The binder, a nanobody, covers a mixed aromatic and polar surface on a DUF427 domain-containing protein from Gammaproteobacteria. Strands supply valine, tyrosine and tryptophan side chains, loops add histidines and further tyrosines, and a helical segment presents a proline, an aspartate and an arginine.

Target sequence: MKQPSADHPISVSPLAGGLLVQFHGVTIARTQRALALKEAHYPEVYYIPHTDIIPAHFRRTAHSSYCPYKGQASYFSLVAGEQVSENAVWSYEKPYPAVAGIEGHVAFYPDRVTLTVTPA

Starting nanobody: QLQLVESGGGLVQPGGSLRLSCEASGFTSSFYGMGWYRQAPGKQRELVAFIGQYDDTKYADSVKGRFTISRDNAKNTVYLQMNSLRPEDTAIYYCAKARPGFDGVDESDMDYWGKGTPVTVSS

In silico complex, binder last:
């Protein structure tokens, strides 16, 4: 486990406004409670409460990955009709303390979905 | 549509240096593992260098200490700095993108490949 620092900063803050997530034109999540995670040189990532997804479109997979700053990630595939995007969603189910706020949230690969931020 | 476009290959003398670039479009490369692979005439394609989705790096033993993989997220570009080039580095060099969540170097974990850029190291 590594701690965030000036050389690798991580911040988590509420996203102002709402977030709509669509997969092949189908709404799969909608929230007013998204978090914006900014990490080092990486693109900003939106985290959506698990309770604000539409579960029928998500299939948990056996895949996992490890981030030394955030912990172990679990994965889900997206499904809408015959469309499938393998491992398009991740979640840190037991995140490290520095990013504890993303517990109970999912995030999406932005090229696998359409993310629309709506004004507050 | 996804594209990976390699550039920077060419003819170079032994001991020289080249910097290969792989510009990605249609996806954000910093979310994925990205790799450089090479194929010399009559040989199987082999790993050269890989940078994972969390920026951990892996290198083939034959290039360790001479080659450096890096990325520039603002340019959506992955680089291979090749120093102290040898005739046995002569090959076509390919950029590849890993499947979501995969940080392994197996070619079967790569879901998109560039067309390649030739590198010739000749005395």
């Amino acid at each position: 486990m590594k701690q965030p620092s000036a050389d690798h900063p991580i911040s988590v803050s509420p996203l102002a406004g709402g977030l709509l997530v669509q997969f092949h034109g189908v709404t799969i999540a909608r929230t007013q409670r998204a978090l914006a995670l900014k990490e080092a040189h990486y693109p900003e990532v939106y985290y959506i409460p698990h309770t604000d997804i539409i579960p029928a479109h998500f299939r948990r997979t056996a895949h996992s990955s490890y981030c030394p700053y955030k912990g172990q990630a679990s994965y889900f595939s997206l499904v809408a009709g015959e469309q499938v995007s393998e491992n398009a969603v991740w979640s840190y189910e037991k995140p490290y303390p520095a990013v504890a706020g993303i517990e109970g949230h999912v995030a999406f690969y932005p090229d696998r979905v359409t993310l629309t931020v709506t004004p507050a | 549509q996804l594209q990976l476009v390699e550039s920077g290959g060419g003819l170079v003398q032994p001991g020289g240096s080249l910097r290969l670039s792989c510009e990605a479009s249609g996806f954000t490369s910093s979310f994925y593992g990205m790799g450089w692979y090479r194929q010399a005439p009559g040989k199987q394609r082999e790993l050269v260098a890989f940078i994972g989705q969390y920026d951990d790096t892996k290198y083939a033993d034959s290039v360790k200490g001479r080659f450096t993989i890096s990325r520039d997220n603002a340019k959506n570009t992955v680089y291979l700095q090749m120093n102290s080039l040898r005739p046995e580095d002569t090959a076509i060099y390919y950029c590849a993108k890993a499947r979501p969540g995969f940080d392994g170097v197996d070619e079967s974990d790569m879901d998109y490949w560039g067309k390649g850029t030739p590198v010739t190291v000749s005395s």

All structures and outcomes are computed by a predictive model, and none has been confirmed by experiment. Each variant is compared with the template, the best design up to that point. Numbering is sequential along each chain and follows no antibody scheme.

## F102T

The CDR3 substitution F102T makes predicted binding much weaker. F102 rests against target H63, and with threonine the model finds no reliable binding mode. The short, polar side chain probably covers too little of the histidine ring.

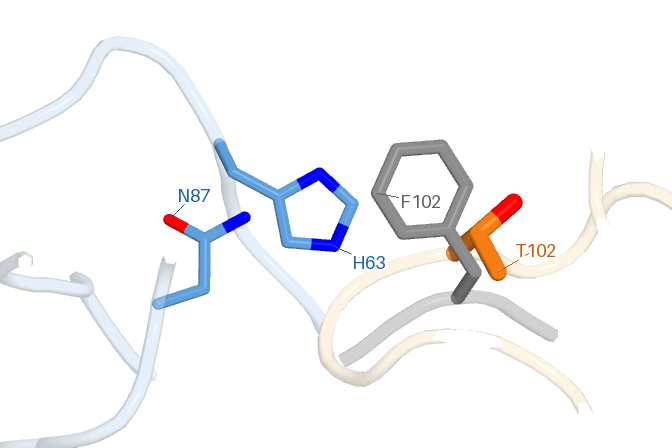
F102T is overlaid on the template pose near target H63 and N87, with the old side chain gray, the new one orange and target residues blue. In every panel, a dashed line is a polar contact in that particular model; only those that persist from model to model count as bonds in the text.

## R99S

R99S, in CDR3, is inferior by the score. The arginine forms a salt bridge with target E86, whereas the serine variant has an uncertain placement. Serine lacks both the charge and the reach for this pairing, which may explain the decline.

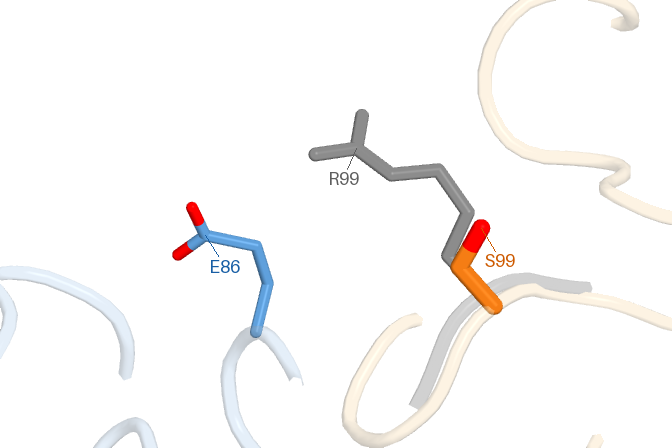
R99S is shown with target E86.

## P100H

With P100H in CDR3, the nanobody is far less likely to bind, by the model. Proline nestles against target N87, Y109 and R112, and the variant cannot be placed reliably. Histidine may crowd this site while relaxing the backbone restraint that proline provides.

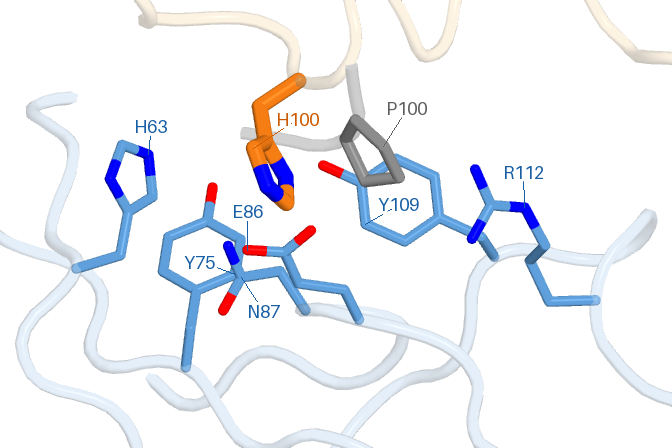
P100H is overlaid on the template pose among target residues including N87, Y109 and R112.

## F31I

F31I, in CDR1, is expected to reduce affinity sharply. The phenylalanine occupies a hydrophobic patch formed by target P43, V45, W90, Y109 and P110. Isoleucine yields no convincing complex, suggesting that the patch needs a flat ring as well as nonpolar character.

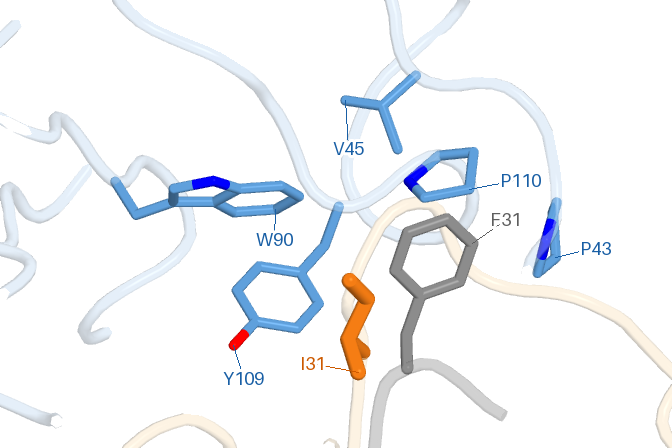
F31I is overlaid on the template pose beside target P43, V45, W90, Y109 and P110.

## Q53R

The CDR2 variant Q53R is predicted to bind more tightly and becomes the template. Glutamine only grazes target Y42, S65, Y75 and Y109, while arginine hydrogen bonds to S65 and Y75. Its longer reach toward these hydroxyl-bearing strand residues plausibly accounts for the gain. Nearby, binder Y54 trades packing against target Y66 for Y42, and binder D55 loses its contacts with Y42.

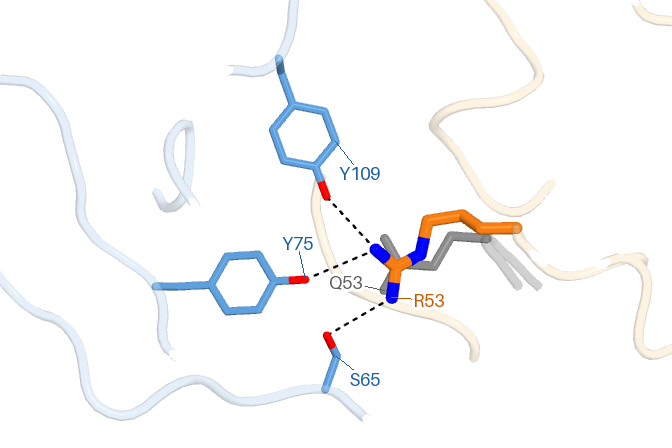
Q53R is shown with target S65, Y75 and Y109.

## G101F

G101F, in CDR3, is far inferior by the score. The glycine backbone hydrogen bonds to target H63 and Y109, but the variant has no dependable pose. A bulky ring probably prevents so close an approach.

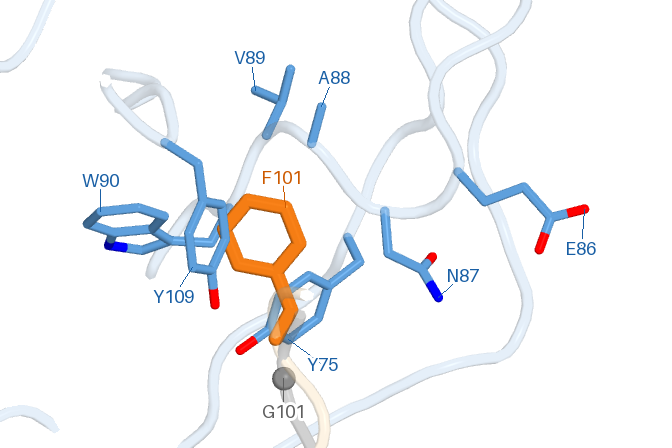
G101F is overlaid on the template pose among target residues including Y75, N87, W90 and Y109.

## V105P

V105P leaves predicted binding essentially unchanged and is not carried forward. Neither valine nor proline makes a persistent target contact at this CDR3 position, consistent with a minor role in recognition.

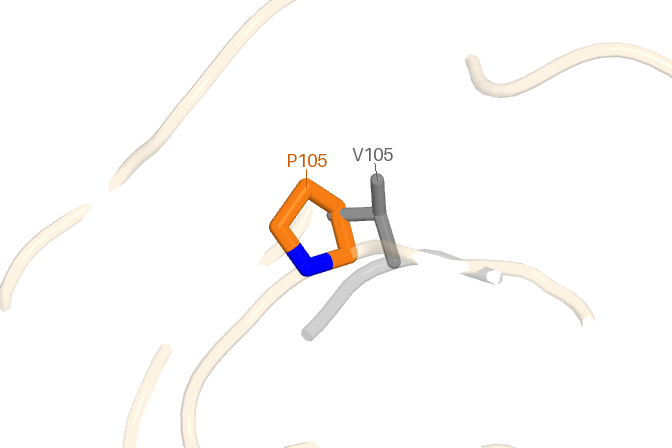
V105P is shown with no target residue close enough to draw.

## F102M

F102M, in CDR3, is expected to enhance affinity and joins Q53R in the template. Methionine lies against target H63 just as phenylalanine does, so the contacts alone do not explain the gain. A long, flexible, nonpolar chain may fit the histidine better than either a rigid ring or the short threonine.

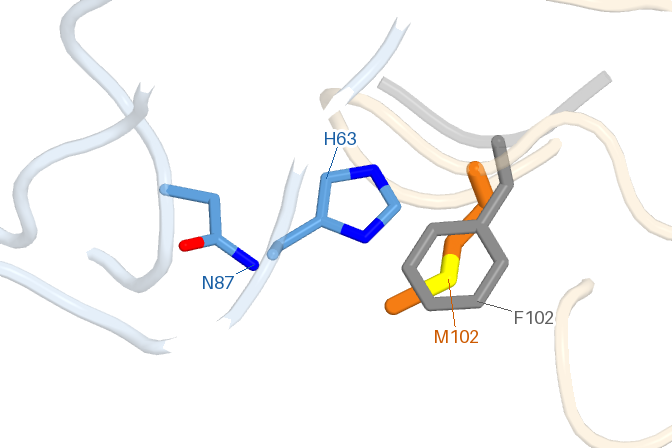
F102M is shown with target H63 and N87.

## K97T

Predicted binding is much weaker with K97T, at the base of CDR3. Lysine sits near the like charge of target R112, while threonine makes no lasting contact, and binder F27 loses its packing against target D111. Removing an apparent repulsion therefore does not help, perhaps because the lysine supports the shape of the binding loops.

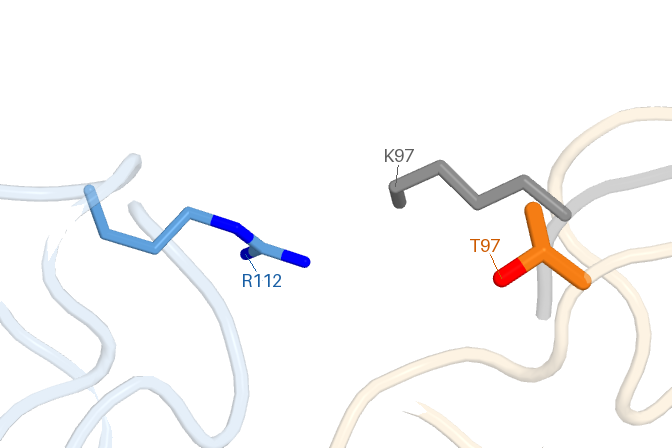
K97T is shown with target R112.

## Y54V

The CDR2 variant Y54V is much less likely to bind, by the model. In the template, tyrosine lies against target Y42 and C67 and hydrogen bonds to Y92. Valine leaves the pose uncertain, presumably because it offers neither the broad ring nor the hydroxyl.

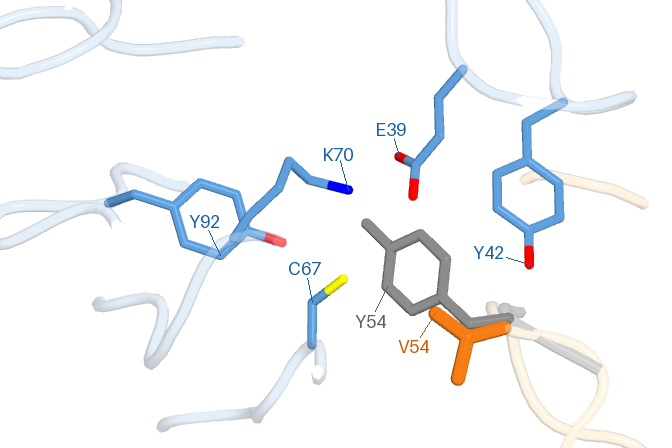
Y54V is overlaid on the template pose among target residues including Y42, C67 and Y92.

## D55N

D55N, in CDR2, is expected to reduce affinity greatly. Aspartate hydrogen bonds to target H41, and the asparagine variant has no well-defined binding mode. Since the side chains are similar in size, the negative charge or the second acceptor oxygen seems to matter.

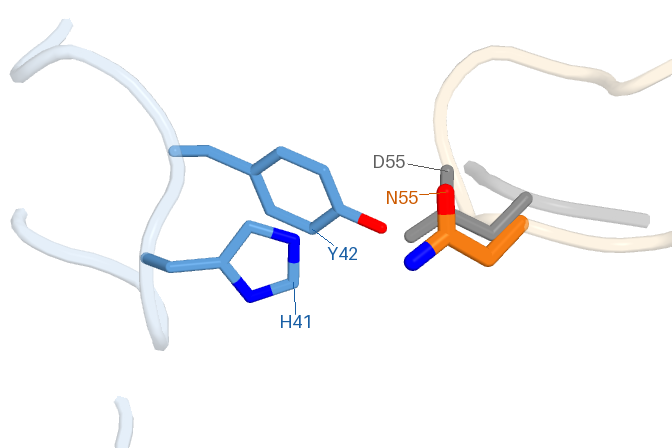
D55N is shown with target H41 and Y42.

## M102D

By the score, the CDR3 substitution M102D is far inferior. Methionine covers target H63, whereas aspartate gives no trustworthy complex. As with threonine, a short polar group appears unable to replace nonpolar packing against this histidine.

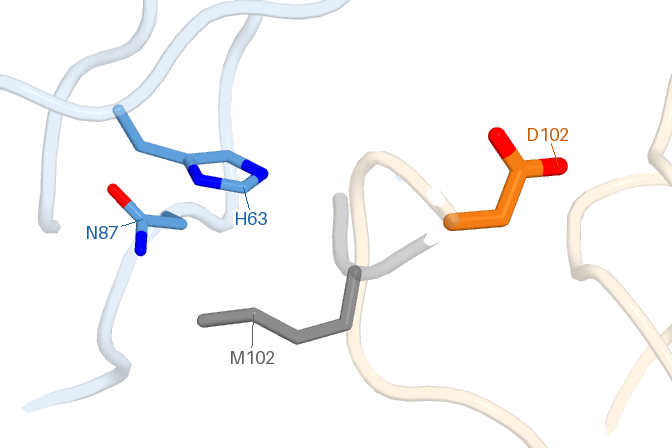
M102D is shown with target H63 and N87.

## G101Q

The G101Q variant is predicted to bind far more weakly. Glycine's backbone hydrogen bonds to target H63 and Y109 give way to an uncertain pose. Flexible, polar glutamine fares like phenylalanine, suggesting that this CDR3 position lacks room or needs a backbone shape that favors glycine.

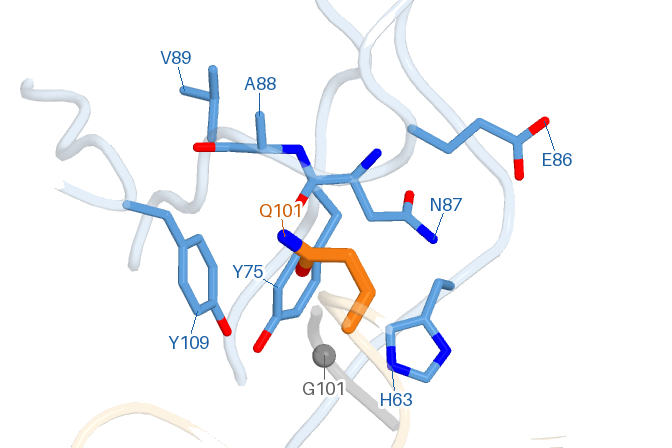
G101Q is overlaid on the template pose among target residues including H63, Y75, N87 and Y109.

## Y32R

Y32R, in CDR1, makes binding much less likely, by the model. Tyrosine contacts target Y109 and D111 and hydrogen bonds to the latter. Arginine could in principle pair with that aspartate, yet no reliable pose emerges, so the fit of the ring probably counts for more than opposite charge.

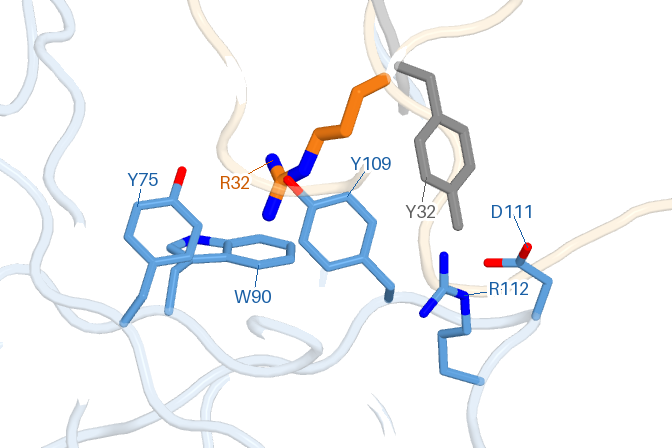
Y32R is overlaid on the template pose among target residues including Y109, D111 and R112.

## P100F

With P100F in CDR3, predicted binding is far weaker. Proline fits against target N87, Y109 and R112, while phenylalanine leaves the complex poorly defined. Together with P100H, this points to a need for a compact, constrained residue.

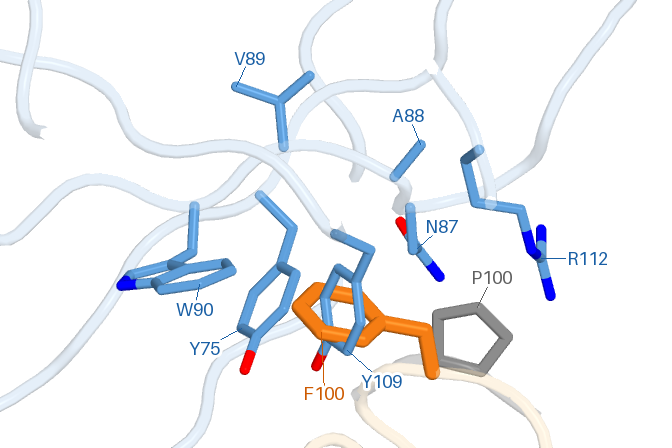
P100F is overlaid on the template pose among target residues including N87, W90, Y109 and R112.

## S29F

S29F, in CDR1, is superior by the score and enters the template. Neither residue touches the target consistently, so the effect is probably indirect, through a shift of the loop. Binder T28 now lies against target P110 and D111 and forms a backbone hydrogen bond to the latter. In exchange, binder F27 leaves target D111, and binder R53 and Y54 lose the hydrogen bonds they make in the preceding template to target Y109 and Y92, respectively.

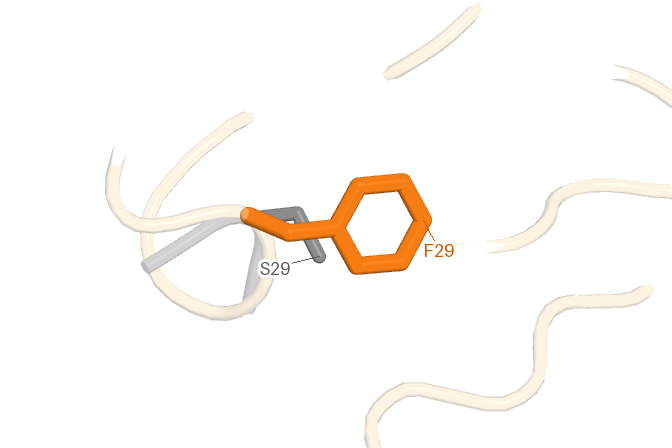
S29F is shown with no target residue close enough to draw.

## F31W

The CDR1 variant F31W is predicted to bind much more weakly. Tryptophan meets the same target residues as phenylalanine (P43, V45, W90, Y109 and P110), but binder T28 loses contact with P110. The larger ring may displace the loop, and with F31I it suggests a patch selective for both size and shape.

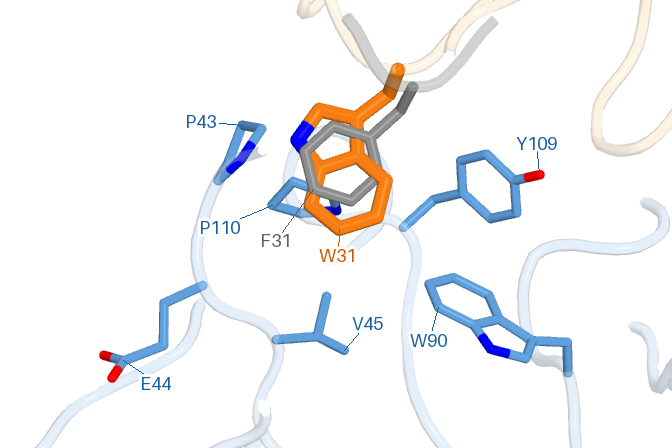
F31W is shown with target P43, E44, V45, W90, Y109 and P110.

## Final design and interface preferences

The best design combines S29F, Q53R and F102M. Its predicted binding is much stronger than that of the starting nanobody, and its interface is modelled with confidence.

Final nanobody: QLQLVESGGGLVQPGGSLRLSCEASGFTFSFYGMGWYRQAPGKQRELVAFIGRYDDTKYADSVKGRFTISRDNAKNTVYLQMNSLRPEDTAIYYCAKARPGMDGVDESDMDYWGKGTPVTVSS

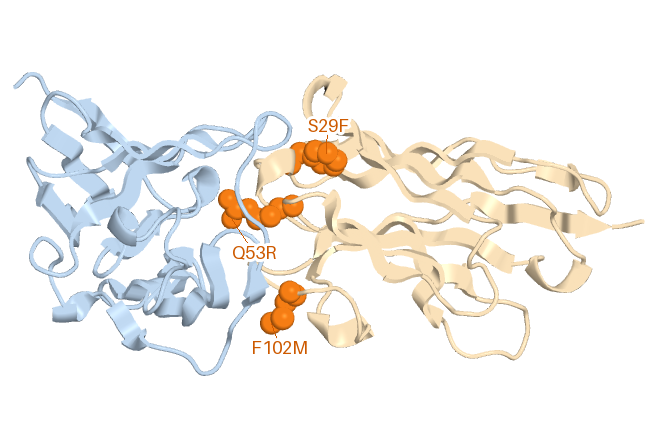
The final complex shows the target in pale blue and the binder in pale orange, with side chains that differ from the start as orange spheres.

In CDR1, the predictions favor phenylalanine at position 31 for the hydrophobic patch around target W90, and tyrosine at 32 against target Y109 and D111. Phenylalanine at 29 appears to help indirectly, by bringing binder T28 onto the target helix.

In CDR2, they favor tyrosine at 54 and aspartate at 55 along the target loop bearing H41 and Y42. Arginine is preferred to glutamine at 53, although its partners vary and it rests against target W90 in the final design.

In CDR3, they favor proline at 100, glycine at 101 and a long nonpolar side chain at 102 against target H63, with methionine the best tried. Binder K97 is worth retaining despite nearby target R112, as is binder R99, although its salt bridge is not among the final contacts. Position 105 tolerates proline.

The predictions disfavor added bulk at binder positions 100 and 101, short polar residues at 102, a neutral amide at 55, a larger ring at 31, and loss of the ring at 31, 32 or 54.